# Substitutions in a minibinder against Cas2

The target is the CRISPR-associated endoribonuclease Cas2.

Target sequence: MYIILVYDIGEKRVGKMLKLCRKYLNWIQNSVFEGEISEVKLLELKSRAAGIMEKEEDSLIIFSSRQERWLEKEIIGKERSATDIFL

Starting minibinder sequence: SDPAAAQAAFDEIGLDDAFADAQANGADEFESTVAARVDEVVGRLTPAQRREFYTITIKRLLELLDQANSPKLVLEMVVLVVTYKKERRALR

Computed backbone of the complex, before any changes:
Amino acid sequence: MYIILVYDIGEKRVGKMLKLCRKYLNWIQNSVFEGEISEVKLLELKSRAAGIMEKEEDSLIIFSSRQERWLEKEIIGKERSATDIFL
Amino acid sequence: SDPAAAQAAFDEIGLDDAFADAQANGADEFESTVAARVDEVVGRLTPAQRREFYTITIKRLLELLDQANSPKLVLEMVVLVVTYKKERRALR
């Protein structure tokens, strides 16, 4: 499946998150990643990312598509609207 | 006023028009087109006006994001949101 991954991670943890995501996805810029990934590898990535994150401060958004024209959105971390994460 | 100047600058970049064009004709140049238009207007704004301008622009990008018809357009819009969030954080 194709995904776009974006995160907002505290300064002390952002380096670890970048290194992790680069193992699975193409780094675009800043905190934005994209690429093809299997369901198994995506579950592995989410599990490792959760181990880095502070759930009260950090957030991670995944847009995923099995068909190029349709995307689903998943929010991991602090539950807030996509607007709140980017604001 | 700062909100009025920021809103006028936002209207000038024609974000909704650029989005509609990307939906109809392909998203290949959406990020670069919007970035160029933003660069043209932000030089005329004070730091306070830039903060407001980025807030308006980020909010509109997020509202349009749910309507995006392709993964490529979503990606380019997300890149812009992250970029302008970073630019806004850098202002005093």

All structures and binding changes described here are computed predictions, not measurements.

## Helix 5 and the target's strands

The first variant combines V74Y and V81Y in binder helix 5, and predicted affinity falls sharply. In the starting design, V74 sits against target I4, F63 and L71, while V81 meets target F86. With both tyrosines present, the binder cannot be placed reliably. The rings may be too large for these sites, although neither substitution is tested alone.

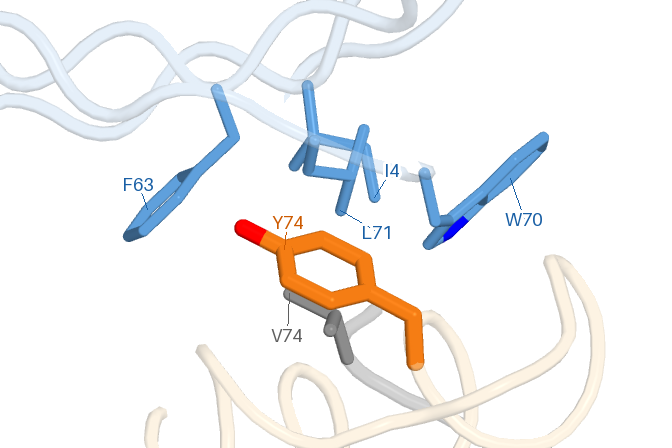
Binder V74Y beside target I4, F63, W70 and L71, with the old side chain in gray, the new one in orange and target residues in blue. Here and below, any dashes link polar atoms that lie close in one sampled model; the text counts only contacts that most of the models share.

With D66N in helix 4 and P71A in helix 5, the modelled interface deteriorates. Binder D66 originally grazes target K73, and P71 rests on target Y2. The pair removes a negative charge near a lysine and a rigid ring beside a tyrosine. Either loss could matter, but there is no dependable model of the complex to separate them.

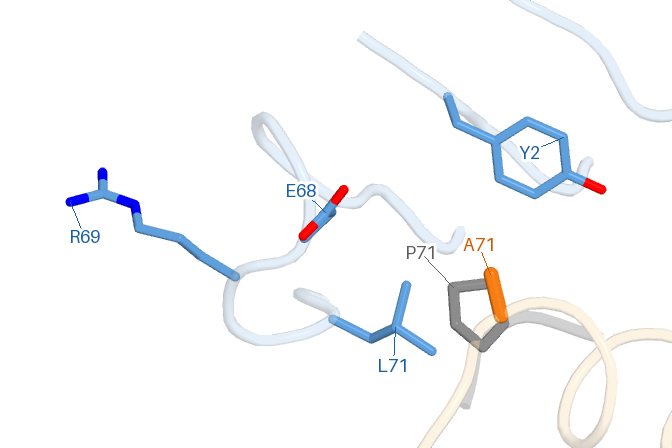
Binder P71A with target Y2, E68, R69 and L71.

Pairing V78I with K85L is computed to be unfavorable. Binder V78 lies on the strand residues V6, V32 and F63 of the target. Binder K85 forms a salt bridge with target D8, hydrogen bonds to the backbone of I85 and leans on F86. The variant's binding geometry is uncertain, but leucine cannot make these polar interactions, and isoleucine may crowd the strands.

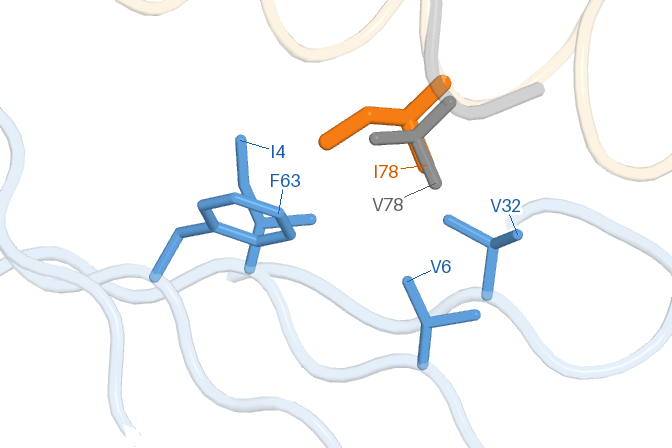
Binder V78I among target I4, V6, V32 and F63.

The single substitution V82F lowers predicted affinity. The valine fits against target N30, V32 and F86, whereas the phenylalanine variant has no well-defined placement. A plausible reading is that this site lacks room for an aromatic ring.

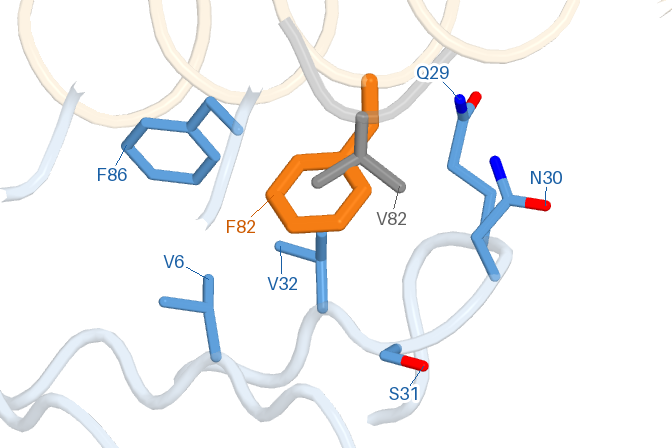
Binder V82F with target V6, Q29, N30, S31, V32 and F86.

With K85R, predicted affinity rises. Arginine keeps the salt bridge to target D8 and the contact with F86, and it also lies closely against D8. The lysine's hydrogen bond to the target I85 backbone disappears, as does the bond between binder K86 and target N30. The broad guanidinium group may fit the aspartate well enough to outweigh these losses. This variant replaces the starting sequence as the working design.

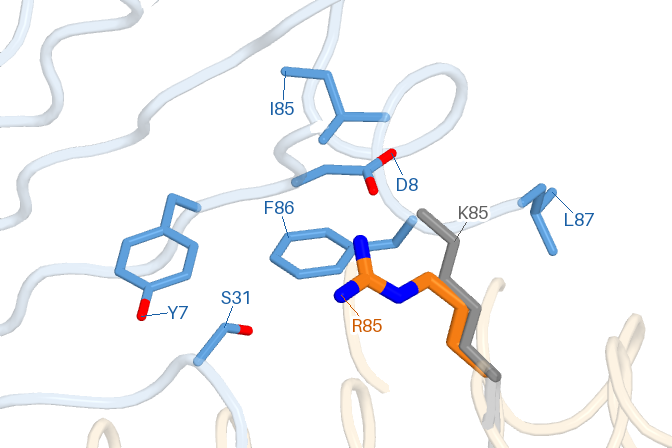
Binder K85R with target Y7, D8, S31, I85, F86 and L87.

Introducing L75F into the working design is computed to be strongly unfavorable. The leucine lies across target strand residues I4, I28 and E34, and no credible bound arrangement emerges once it is replaced. Both side chains are hydrophobic, so the ring's size and rigidity are the likelier difficulty.

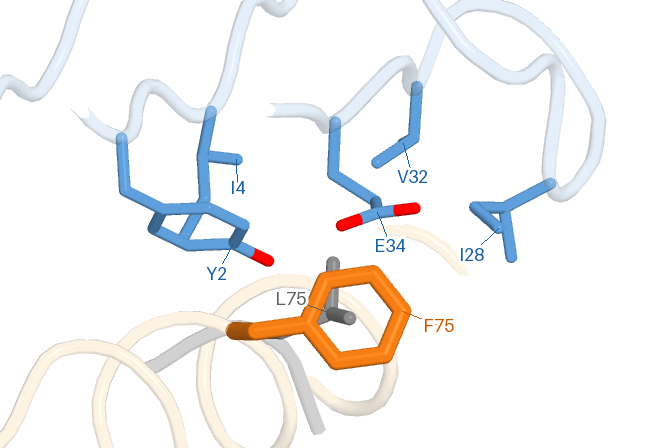
Binder L75F near target Y2, I4, I28, V32 and E34.

V82K makes the modelled interface deteriorate severely. It puts a long, charged side chain where valine meets target N30, V32 and F86, and the binder's position becomes uncertain. Together with V82F, this suggests a site suited to a compact nonpolar residue.

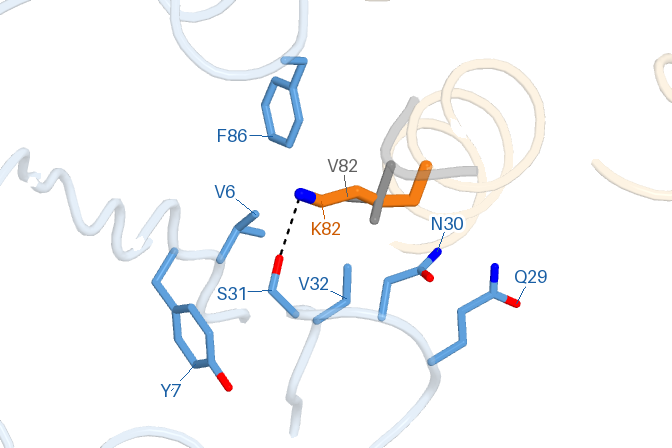
Binder V82K with target V6, Y7, Q29, N30, S31, V32 and F86.

## The edge near target Q29 and N30, and other binder positions

The next variant carries E31D and K86V, and predicted affinity falls. Binder position 31, in helix 3, has no persistent contact with the target as either acid. Position 86, in helix 5, only brushes target N30 before and after. The contacts do not explain the result.

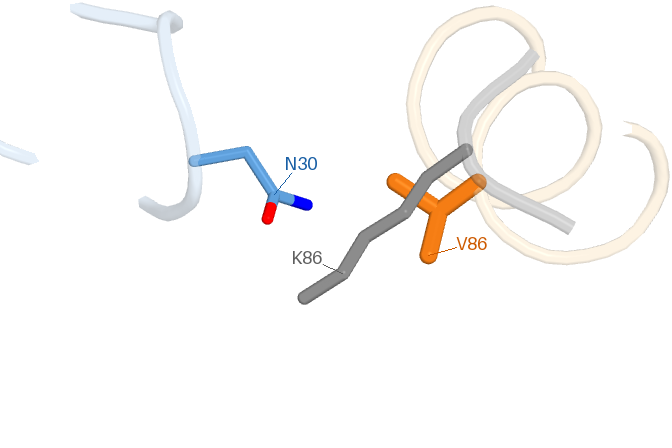
Binder K86V beside target N30.

Together, V78T and T83L cause a steep fall in predicted affinity. Binder residue 78 keeps target V32 but trades F63 for F86, while binder residue 83 stays against target Q29 without its hydrogen bond. The binder also shifts: its L65 leaves target F63, its V79 leaves Q29, and its R89 loses a salt bridge with D8. A hydroxyl added to a nonpolar patch, or one removed from a polar partner, could each contribute.

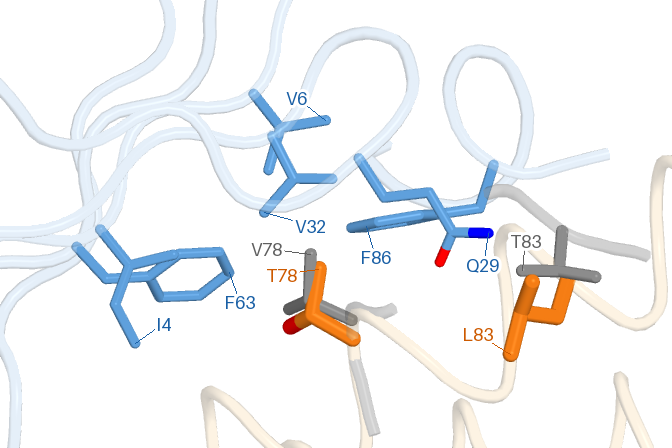
Binder V78T and T83L with target I4, V6, Q29, V32, F63 and F86.

A4E, in binder helix 1, is computed to be unfavorable. Neither the alanine nor the glutamate engages the target consistently, so the interface offers no explanation.

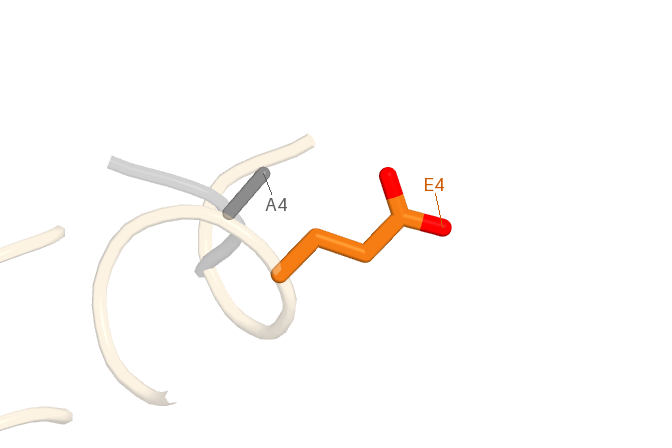
Binder A4E, with no target residue near enough to be drawn.

When P71Y is combined with R85V, the modelled interface deteriorates markedly. In the working design, P71 contacts target Y2 and E68, while R85, farther along helix 5, pairs with target D8 and touches F86. The variant yields no trustworthy complex. Valine cannot form the salt bridge, which is a likely cost, but the bulky tyrosine may share responsibility.

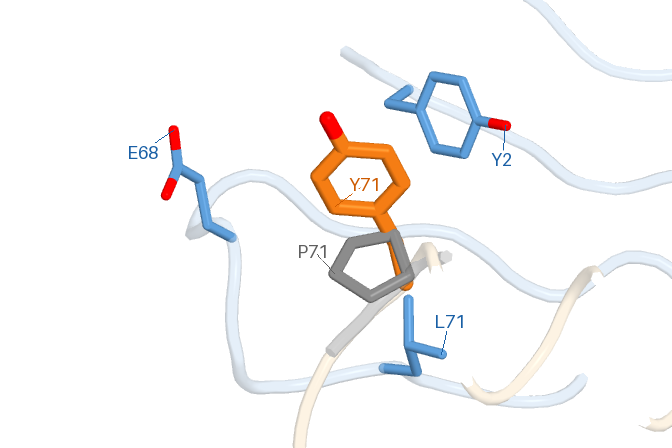
Binder P71Y with target Y2, E68 and L71.

When V79K is combined with K86D, the modelled interface improves. Whereas V79 touches only target Q29, the lysine extends along I28 and Q29, and a backbone hydrogen bond to Q29 appears. D86, like the lysine it replaces, only skims target N30. Elsewhere, binder R89 gains a hydrogen bond to the target I85 backbone, and binder V82 loses contact with N30. The contacts point toward position 79, but the pair does not isolate its effect. Both substitutions enter the working design.

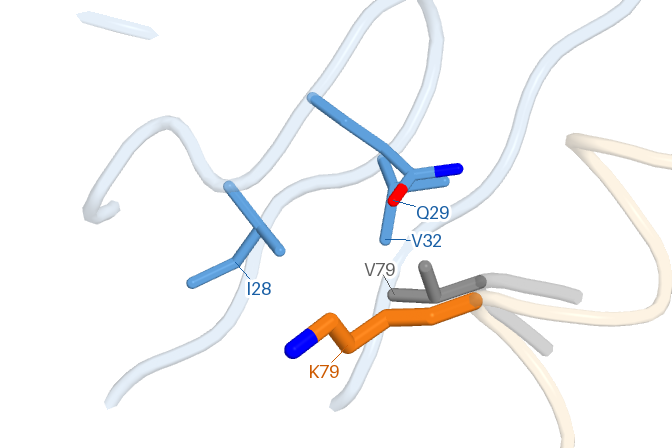
Binder V79K with target I28, Q29 and V32.

K79S follows, and predicted affinity falls. Serine preserves the backbone hydrogen bond to target Q29 but gives up the packing against I28 and Q29. The lysine side chain therefore appears to contribute, probably because its long hydrocarbon stem covers a surface that serine cannot reach.

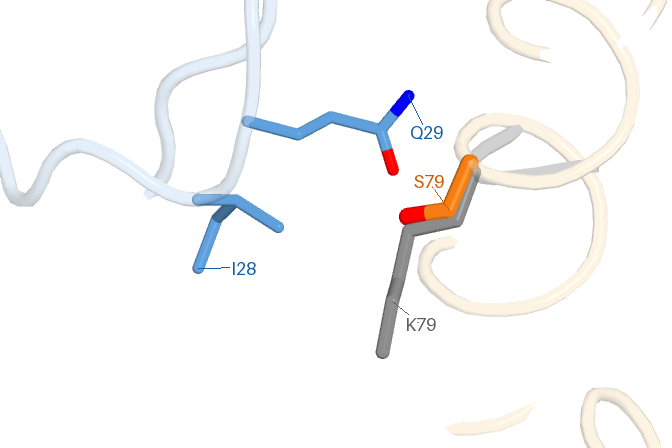
Binder K79S beside target I28 and Q29.

## Around the target's C-terminal residues

V81M is computed to be favorable. Both valine and methionine contact F86 in the target's short C-terminal helix, and the gains appear nearby. Binder I58 now reaches target F86, binder V78 reaches I4, and binder R85 hydrogen bonds to the I85 backbone. The longer, flexible nonpolar side chain may let helices 4 and 5 settle more closely on the target. M81 is carried forward in the working design.

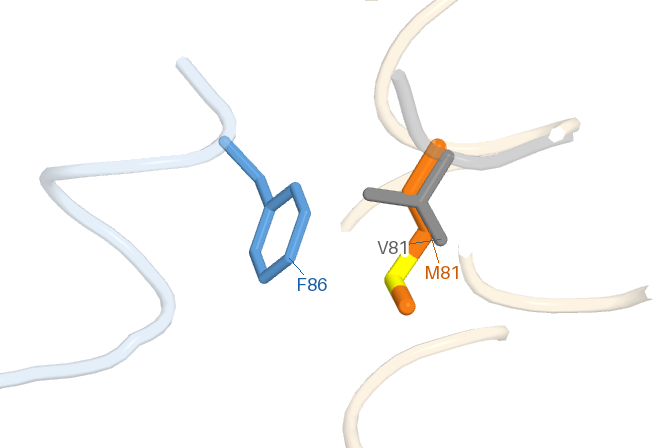
Binder V81M against target F86.

With K59Q and L65V in helix 4, predicted affinity is essentially unchanged. Binder K59 rests on target T83, whereas glutamine only grazes that residue and L87. Shortening binder L65 exchanges its packing on target F63 for a faint contact with L71, and binder T55 gains a contact with target L87. The original contacts may be dispensable, or the new one may compensate. Neither substitution is retained.

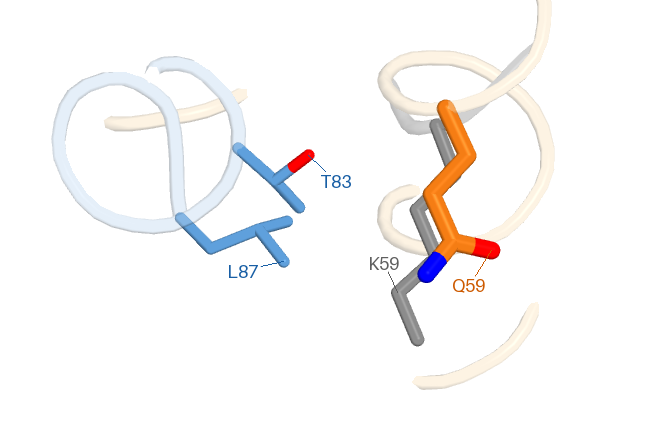
Binder K59Q near target T83 and L87.

R85K restores the starting residue, and predicted affinity falls sharply. In the current working design, the arginine hydrogen bonds to target S31 and to the backbones of Y7 and I85, while lying against F86 and L87. Lysine keeps only the F86 contact. The backbone hydrogen bonds linking binder K79 to target Q29 and binder R89 to target L87 also vanish, although binder K59 and V82 gain contacts with L87 and N30, respectively. Positive charge alone seems insufficient: the guanidinium group can donate hydrogen bonds across a wider span than the lysine amine.

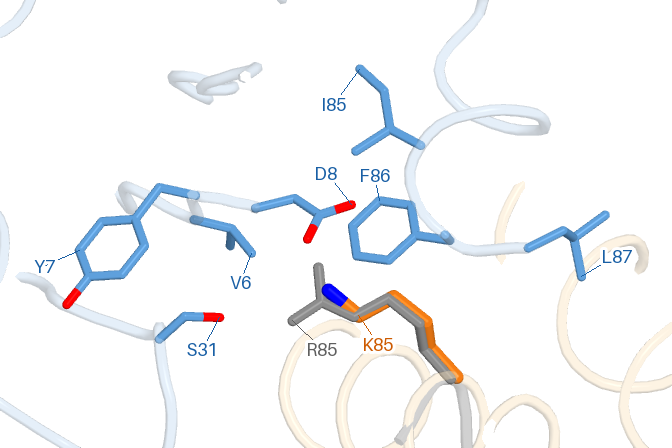
Binder R85K with target V6, Y7, D8, S31, I85, F86 and L87.

The combination of I58V and M81Q is computed to be highly unfavorable. Binder residue 58 still meets target F86 and L87, and residue 81 still meets F86. Binder V78 loses target I4, while binder K59 gains L87. These modest changes hardly account for so large an effect. A polar amide against the phenyl ring, or thinner coverage by valine, may be responsible.

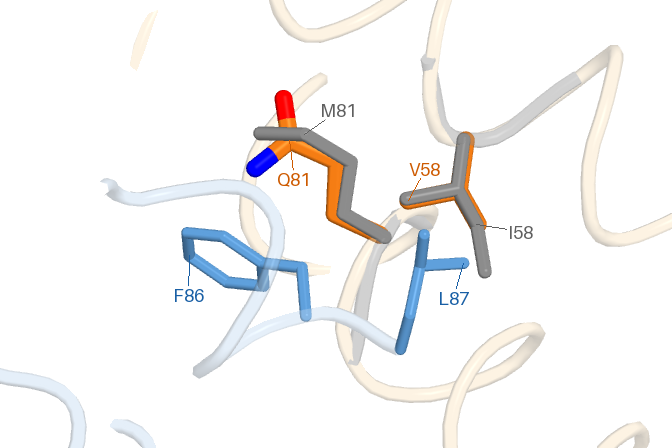
Binder I58V and M81Q with target F86 and L87.

On introduction of V82Q, the modelled interface deteriorates. Glutamine keeps target V32, adds N30 and hydrogen bonds to Q29, but it loses F86. Target L87 gains a contact with binder T55 and loses one with binder R85. The new hydrogen bond apparently does not repay the lost nonpolar packing, and valine remains preferred over every replacement tried here.

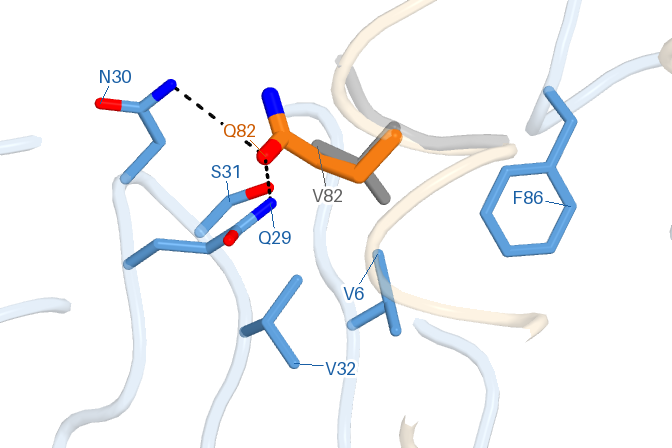
Binder V82Q with target V6, Q29, N30, S31, V32 and F86.

M81L together with R88Y lowers predicted affinity. Leucine maintains contact with target F86, and tyrosine lies against L87 but lacks the arginine's hydrogen bond to its backbone. The surrounding contacts rearrange: binder V78 moves from target I4 to V6, binder V82 leaves F86, and binder R85 loses its bond to the I85 backbone. Binder K59 and V74 gain target L87 and F63, respectively. A looser hold on the target's C-terminus is a reasonable explanation, although it cannot be assigned to either substitution.

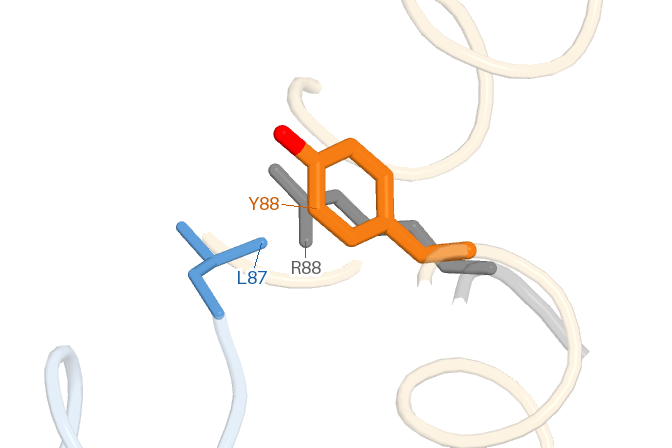
Binder R88Y beside target L87.

## The interface as a whole

The best design of the series carries V79K, V81M, K85R and K86D. Its predicted affinity is far higher than that of the starting design, and its interface is modelled with confidence.

Final minibinder sequence: SDPAAAQAAFDEIGLDDAFADAQANGADEFESTVAARVDEVVGRLTPAQRREFYTITIKRLLELLDQANSPKLVLEMVKLMVTYRDERRALR

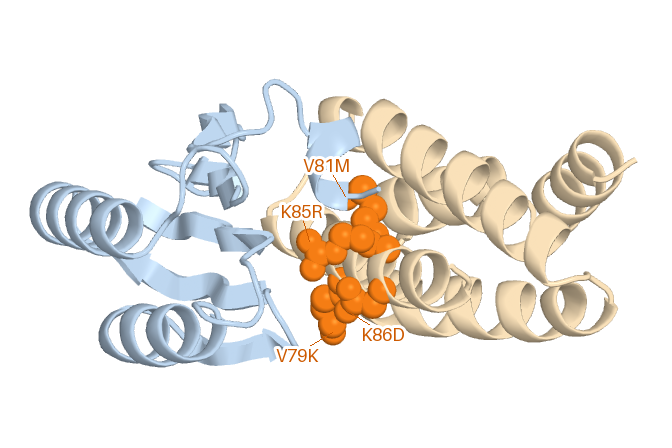
The final complex, with the target in pale blue, the binder in pale orange and side chains that differ from the start as orange spheres.

The predictions favor a binder that lays compact nonpolar side chains along the target's strands. In helix 5, V74, L75, V78 and V82 cover a surface that includes target I4, V32 and F63, with P71 against Y2. Target F86 is enclosed by binder I58, L62, M81 and V82, and flexible methionine is preferred to valine at position 81. At the edge, a long side chain at binder position 79 reaches target I28 and Q29, while binder T83 supplies a hydrogen bond to Q29.

The favored polar anchor is arginine at binder position 85, which links target Y7 and S31 to the C-terminal segment. Binder R88 and R89 add hydrogen bonds to that segment's backbone, and salt bridges join binder R89 to target D8 and binder D66 to target K73. Binder positions 59 and 65 appear more tolerant.

Single substitutions argue against aromatic rings at binder positions 75 and 82, long polar or charged residues at 82, serine at 79 and lysine at 85. Paired substitutions suggest, less directly, avoiding tyrosine at 74, 81 and 88, polar residues at 78 and 81, and nonpolar residues at 83 and 85. Overall, the predictions favor a closely fitted aliphatic face bordered by arginines that hydrogen bond to the target's exposed backbone.